Designing a minibinder against an SRPBCC family protein from Propionibacteriaceae

Target sequence: MAGHSITVSGTVAARPERVWRVLTDLDHATTTIPSITAVERLTEGPYDVGTRWRETRTMLGRTETQELEVAEAVPEVRTVVSSVAEGVFYTTTMELNPQGGGTLLTITFAADQPGASRLQRVLWTVMGPLGAAFTRRMLRRELEEIRIAATNAD

Starting binder, 67 residues: SPPSEEEIVEYAAKLTELFMKKLEKIEEEDDEDSDEDFEDLMSEFLSILEAAVNPAYRIFKNIVFFV

Here is the predicted structure of the unmutated complex.
């Protein structure tokens, strides 16, 4: 097995409609997620299946750009965004569940490398627990950034 | 001469054990400086991977940046 999948959840004091607007507002992504320093739309129209953009992140003294595509969009309920780089398939799934006037936001990040070499498979195994720990902490930070934006946007 | 695959794996395992301990210490502190300490830890880890465990570097870099 070459990959991992990590899920985090948190309660947001905003309705699912508001959380959805924050999640899908590509024009304000650089404000919502400070590490995102540029977004370049590659498709026209509202956020929907097939929407694509280039997203640049600057952090840790490094700048990296990835191309993202919406694989699933069910308004106010769930969305899946995907990317592929160097033979690794990435997805981030956002799920919104109404909860007492607010929203339970669940974020799942998954990476899968079906063509991994023998060395790469061993490295995934050996270093996987650290990768999972880093991913979980990064996801919790992102969830908190979204929570702040969603409660401040209203 | 370049390191063998066994040498790469052994170093990666030792590095992983070391950084898991460092991360656990940051998480035990659980204070406002913890995010800065976490970023410093990740940056250090990625720099070591880039220099010494290149087959793993691109994978971990992408994991961190694509989240």
């Amino acid at each position: 097995m070459a990959g991992h999948s990590i899920t985090v959840s948190g309660t947001v004091a905003a309705r699912p409609e508001r959380v959805w607007r924050v999640l899908t507002d590509l024009d304000h992504a650089t404000t919502t997620i400070p590490s995102i320093t540029a977004v370049e739309r590659l498709t026209e129209g509202p956020y929907d299946v097939g929407t694509r953009w280039r997203e640049t992140r600057t952090m840790l003294g490094r700048t990296e750009t990835q191309e993202l595509e919406v694989a699933e969009a069910v308004p106010e309920v769930r969305t899946v965004v995907s990317s592929v780089a160097e033979g690794v398939f990435y997805t981030t799934t956002m799920e919104l569940n109404p909860q007492g006037g607010g929203t339970l936001l669940t974020i799942t990040f998954a990476a899968d490398q079906p063509g991994a070499s023998r060395l790469q498979r061993v490295l995934w195994t050996v270093m996987g627990p650290l990768g999972a720990a880093f991913t979980r902490r990064m996801l919790r930070r992102e969830l908190e950034e979204i929570r702040i934006a969603a409660t401040n946007a209203d | 001469s370049p390191p063998s695959e066994e040498e790469i794996v052994e170093y990666a395992a030792k590095l992983t054990e070391l950084f898991m301990k460092k991360l656990e210490k940051i998480e035990e502190e659980d204070d406002e400086d913890s995010d800065e300490d976490f970023e410093d830890l990740m940056s250090e880890f990625l720099s070591i991977l880039e220099a010494a465990v290149n087959p793993a570097y691109r994978i971990f870099k992408n994991i961190v940046f694509f989240v």

The site combines a helical stretch of the target, from L119 to E142, with neighboring strands and loops. Its helices present nonpolar side chains such as M127, L130 and F134, while its strands and loops mix charged R62, E64 and E86 with L60, Y90 and F109. The binder meets this surface with three helices and a short tail. All structures and binding effects described here are computed, not measured.

1. The first variant combines F38->E, P55->M, K61->Y and F66->M. Binder F38 packs on target F134, R137 and M138, P55 grazes target L123, K61 forms a salt bridge with target E64, and F66 rests on target Q66, A85, Y90 and F109. Predicted affinity is lower than for the start. E38 pairs with R137 but leaves F134 and M138, and M66 keeps only Q66 and Y90. M55 reaches target L119 and L123, and Y61 hydrogen-bonds to E64. Lost nonpolar packing may outweigh these gains, though no replacement can be singled out.

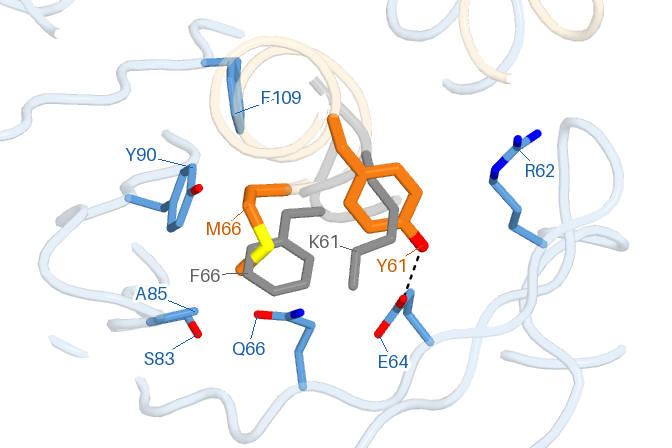
F66->M and K61->Y near target R62, E64, Y90 and F109, with old side chains gray, new ones orange and target residues blue. Here and below, any dashes link polar atoms that lie close in one sampled model; the discussion ignores those that don't recur across predictions.

2. Next come L23->H, I26->A, R58->I and I59->M. In the binder's first helix, L23 touches target A133 and F134, while I26 has no steady partner. In its third, R58 pairs with target E86 and I59 touches target W124. This variant is less likely to bind, by the model. M59 adds target M127, but H23 loses F134 and I58 cannot form the salt bridge. Either loss could contribute.

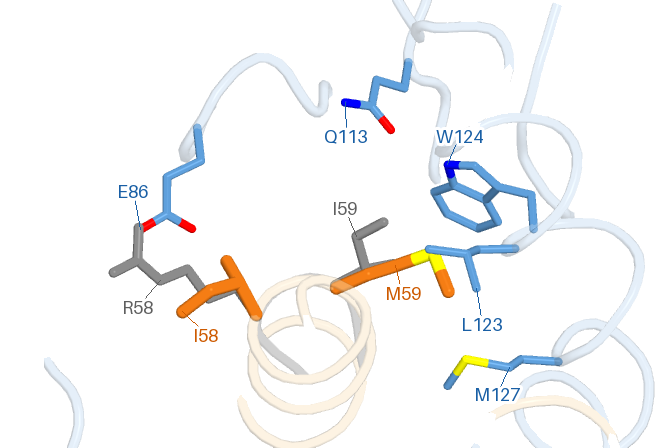
I59->M and R58->I beside target E86, L123, W124 and M127.

3. M42->F changes a residue of the binder's second helix that lies against target L60 and F134. Predicted affinity is about the same, so the start remains the running best. The ring touches the same partners, suggesting that either nonpolar side chain can fill this space.

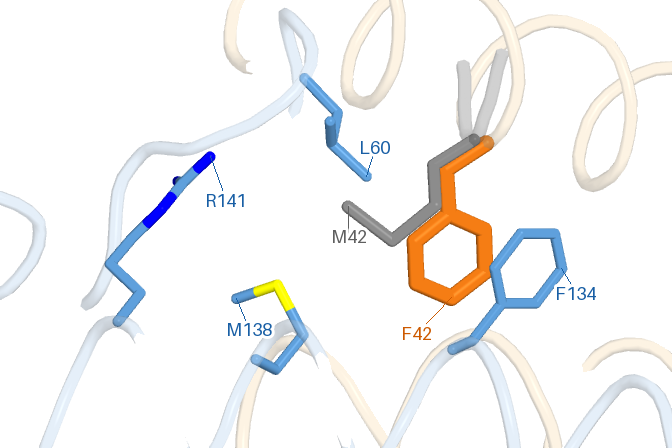
M42->F with target L60, F134, M138 and R141.

4. In the binder's tail, F66->A removes the ring that contacts target Q66, A85, Y90 and F109. By the model, binding is about as likely as before, and the replacement is not kept. Alanine still touches Y90 and F109, and binder V64 gains target M138. The large ring appears dispensable.

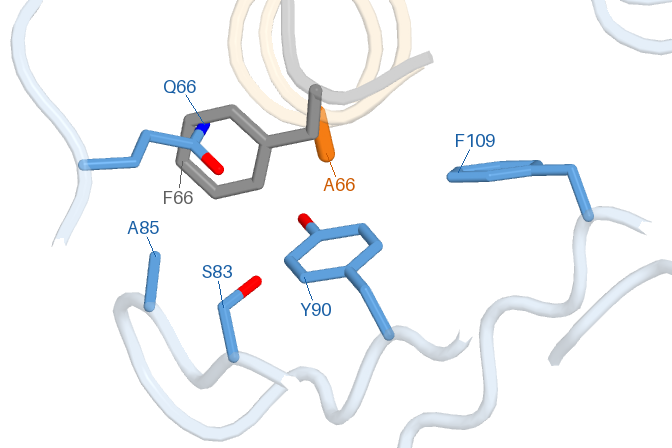
F66->A among target Q66, A85, Y90 and F109.

5. Binder E39, in the second helix, touches target L60 and forms a salt bridge with target R141. With E39->W, predicted affinity is essentially unchanged, and E39 stays. Tryptophan spreads over target L60, R137, M138 and R141, so broader packing may offset the missing charge pair.

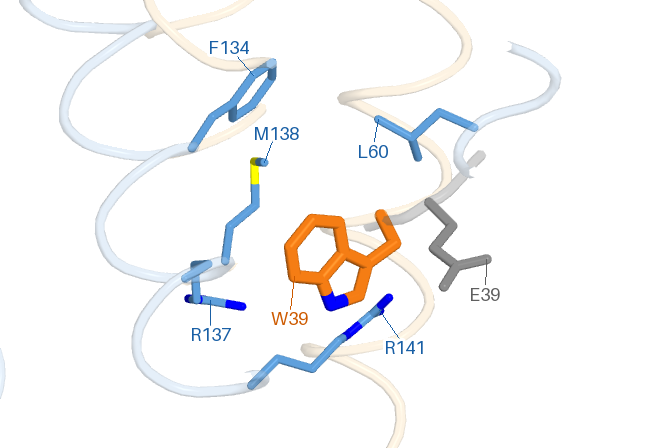
E39->W near target L60, R137, M138 and R141.

6. Y57->W replaces a tyrosine in the binder's third helix that hydrogen-bonds to target R62. The variant is less likely to bind, by the model. Tryptophan packs against R62 without that bond, which suggests that the tyrosine hydroxyl offers the arginine something a larger ring does not.

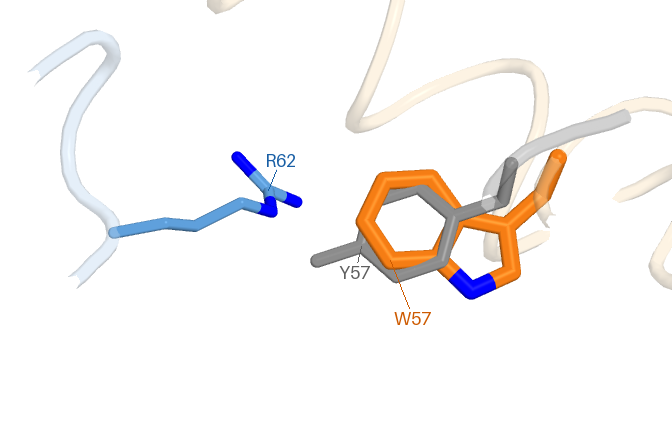
Y57->W next to target R62.

7. I26->L alters a first-helix residue of the binder with no lasting target contact. Predicted affinity holds level, and the running best is unchanged. Leucine finds no steady partner either, as might be expected of a conservative swap outside the interface.

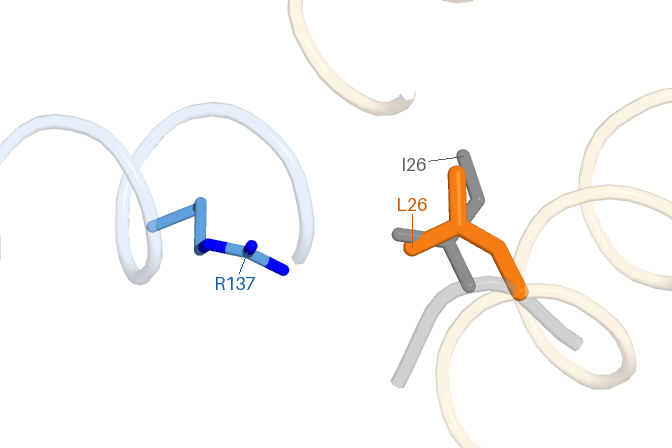
I26->L, shown with target R137.

8. Binder L49, in the second helix, packs on target M127. The replacement L49->R gives a lower predicted affinity. Arginine leaves M127 and brings its positive charge close to target R62. Repulsion and the loss of a nonpolar contact are both plausible causes.

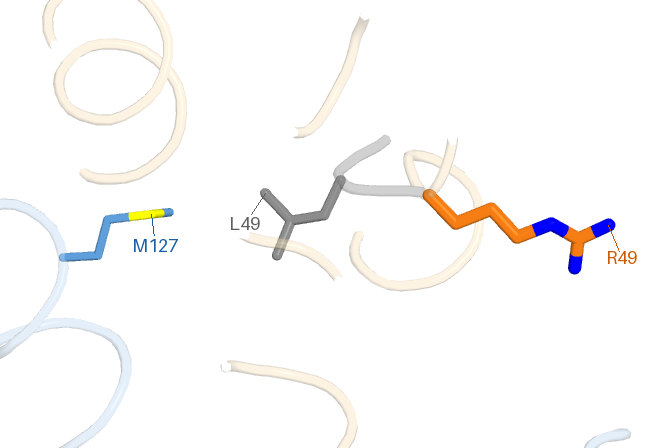
L49->R, shown with target M127.

9. F66->L returns to the binder's tail, where phenylalanine lies on target Q66, A85, Y90 and F109. This variant is more likely to bind, by the model, and becomes the running best. Leucine touches target E64 instead, and the tail rearranges. Binder F65 leaves target R62 and E64 to lie on Q66, S83, Y90 and F109, while binder V64 gains target G131. The benefit may come from this new seating. Simply shrinking the side chain does not explain it, since alanine gave no gain.

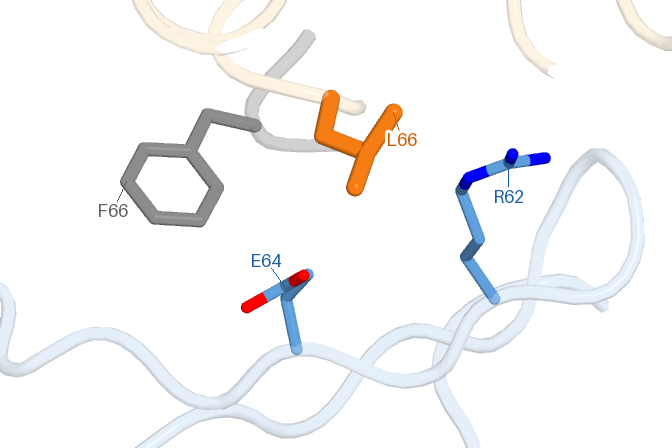
F66->L near target R62 and E64, with the old binder laid onto the new pose.

10. L46->R is made on that new running best, where binder L46 packs from the second helix onto target L60 and R62. Predicted affinity is lower. The arginine loses L60 and sits against R62, and the hydrogen bond from binder Y57 to R62 disappears. As at position 49, a positive charge from this helix seems poorly suited to the target's arginine.

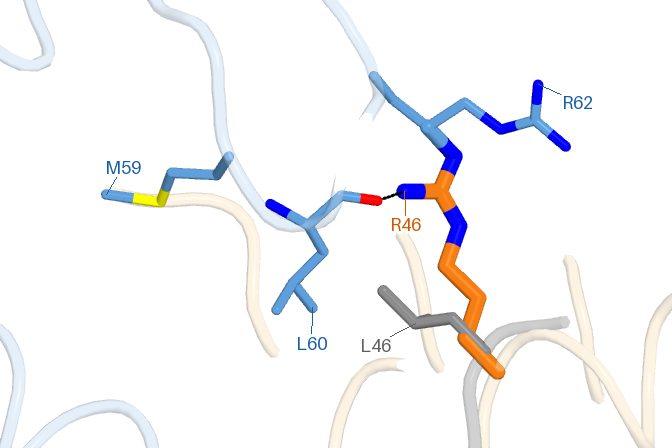
L46->R beside target M59, L60 and R62.

11. F65->R replaces the binder's tail ring that now contacts target Q66, S83, Y90 and F109. The model finds binding about equally likely, so the running best keeps F65. Arginine forms a salt bridge with target E64, hydrogen-bonds to Y90 and packs on Q66, A85 and Y90. These polar interactions may roughly repay the loss of aromatic packing.

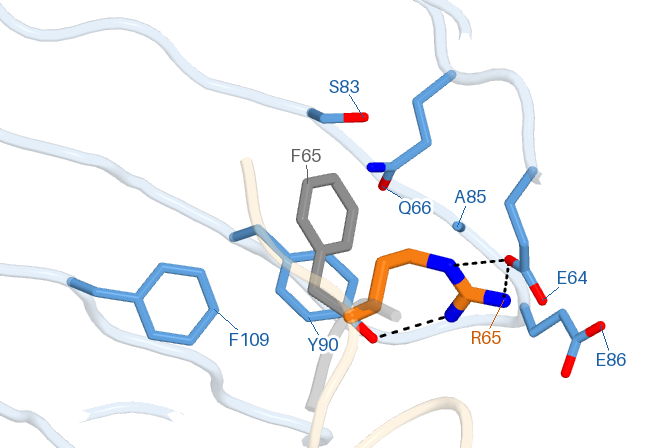
F65->R among target E64, Q66, Y90 and F109.

12. This variant combines S43->K, K61->L, V64->I and F65->R. Binder S43 only brushes target L60 and R62, K61 pairs with target E64, V64 touches target G131 and F134, and F65 lies on the strands around target Y90. Predicted affinity is higher, and all four replacements are carried forward. K43 packs on L60, L61 on R62 and I64 on F134, while R65 takes over the salt bridge to E64. Binder L66 also gains target R57 and F109. Removing a lysine near R62 while preserving a partner for E64 may help. However, F65->R alone made no difference and the others are not tested singly, so the credit belongs to the set.

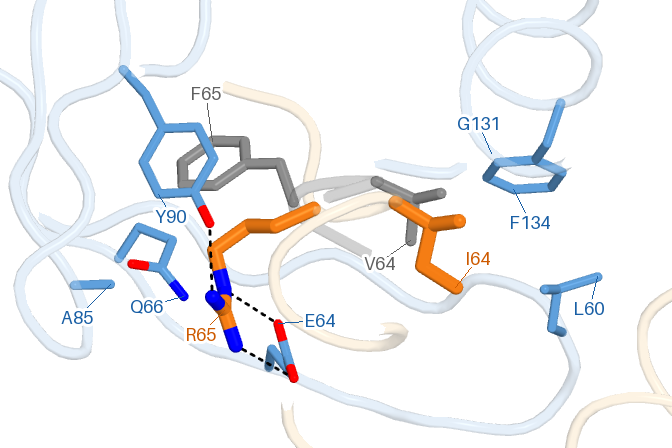
F65->R and V64->I with target E64, Q66, Y90, G131 and F134.

13. D35->E lengthens an acidic residue in the binder's second helix that pairs with target R137. Predicted affinity stays about where it was, and D35 is retained. Glutamate reaches both R137 and target R141. The added salt bridge may be worth little because charged groups give up favorable contact with water when they pair.

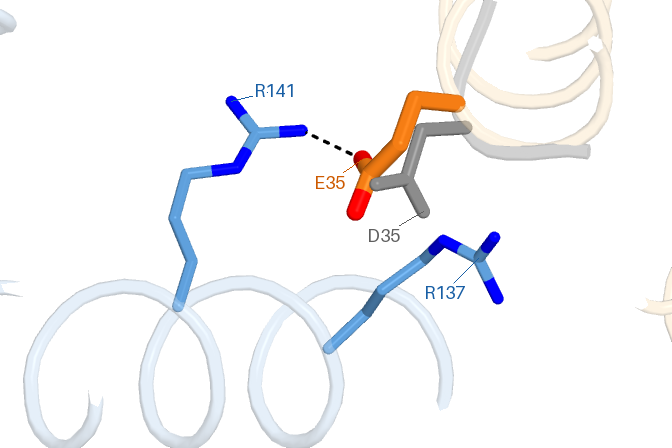
D35->E facing target R137 and R141.

14. F38->K, K43->Y, P55->A and I59->V are made together. Binder F38 lies on target F134 and R137, K43 on target L60, and I59 on target Q120, L123 and M127, while P55 skims L123. The variant is far less likely to bind, by the model. No reliable placement on the target emerges, so new contacts cannot be described. A lysine near R137 and a shorter side chain at binder position 59 are possible liabilities, but neither is isolated.

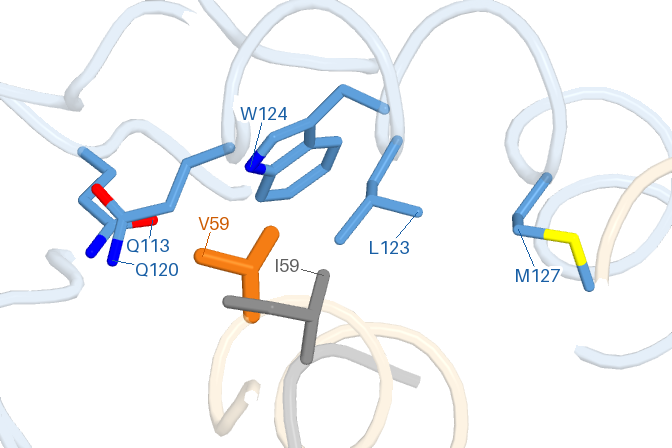
I59->V with target Q120, L123, W124 and M127.

15. In the running best, binder E39 contacts only target L60. E39->L leaves predicted affinity much the same and is not adopted. Leucine keeps L60 and adds target M138, while binder T16 loses target M127. Together with the tryptophan variant, this suggests a tolerant position where extra packing brings little.

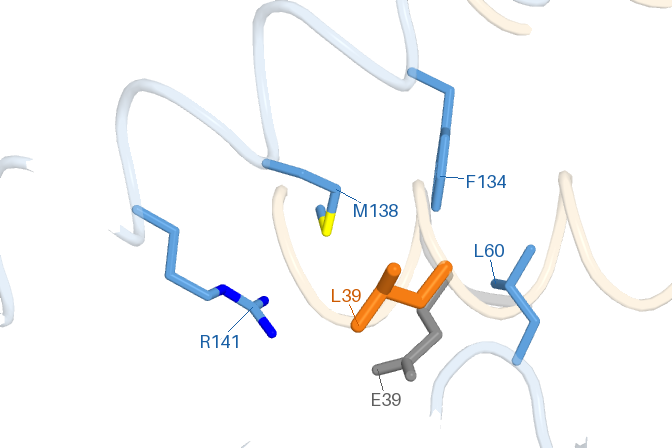
E39->L near target L60, F134 and M138.

16. A13->M enlarges a residue in the binder's first helix that touches target V126. Binding is neither more nor less likely, by the model, and alanine stays. Methionine also touches only V126, so its extra length apparently finds nothing further to fill.

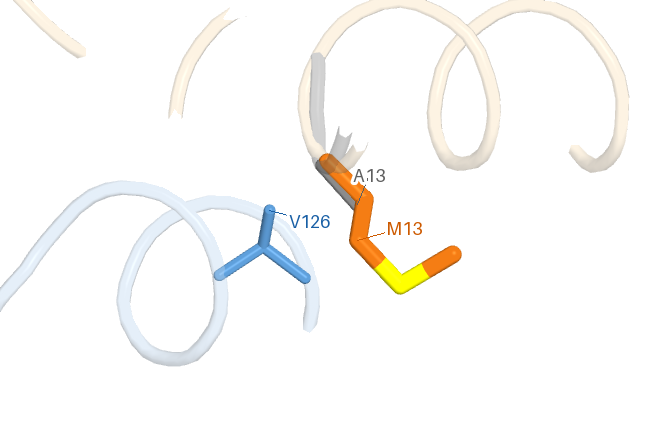
A13->M beside target V126.

17. A12->E, M42->F, I64->R and L66->I change all three binder helices and the tail. A12 touches target M127, M42 lies on target L60, L130 and F134, I64 touches F134, and L66 contacts target R57, M59, F109 and L139. Predicted affinity is far lower, and the binder's position is too uncertain to read contacts from. M42->F was tolerated in the starting design. The charges introduced at positions 12 and 64, which faced nonpolar partners, are likelier suspects, though the cause remains unresolved.

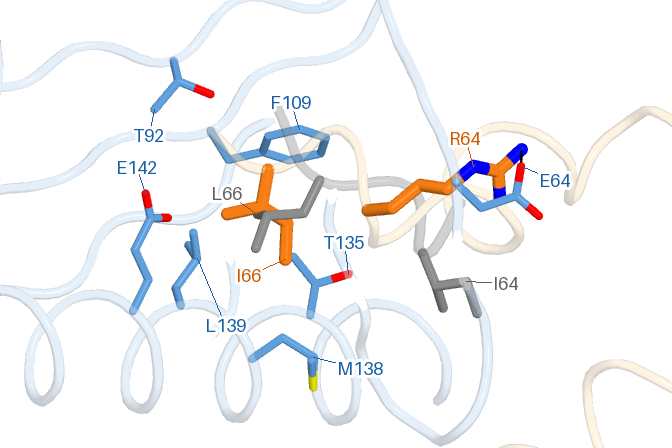
L66->I and I64->R with target F109, T135, M138, L139 and E142.

The best design overall is variant 12, which carries S43->K, K61->L, V64->I, F65->R and F66->L. Its predicted affinity is higher than that of the start, and its interface is modelled with confidence.

Final binder: SPPSEEEIVEYAAKLTELFMKKLEKIEEEDDEDSDEDFEDLMKEFLSILEAAVNPAYRIFLNIIRLV

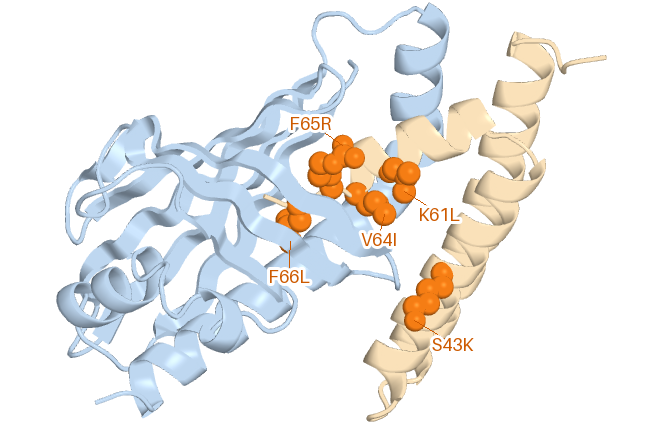
The whole final complex, with the target pale blue, the binder pale orange and side chains that differ from the start as orange spheres.

Against this target, the predictions favor a largely nonpolar face over the helices. Binder A12, F38, M42, F45, I59, F60, I63 and I64 cover target L123, W124, M127, L130 and F134, although most of these are supported by their modelled contacts rather than by individual replacements. Around target L60 and R62, the predictions favor leucine at binder positions 46 and 49 and a hydrogen-bonding tyrosine at 57. In the tail they favor leucine over phenylalanine at 66, with binder V67 lying against the target's strands.

Complementary charges complete the modelled interface: binder D35 pairs with target R137, binder R58 with target E86, and binder R65, as part of the favored combination, with target E64. Binder positions 13, 26 and 39 tolerate the replacements tried but gain nothing from them. The predictions argue against arginine at binder positions 46 and 49, near target R62, and against trading the tyrosine at 57 for tryptophan. More tentatively, since the evidence comes from combined replacements, they discourage charges at binder positions 12, 38 and 64, which face nonpolar parts of the target.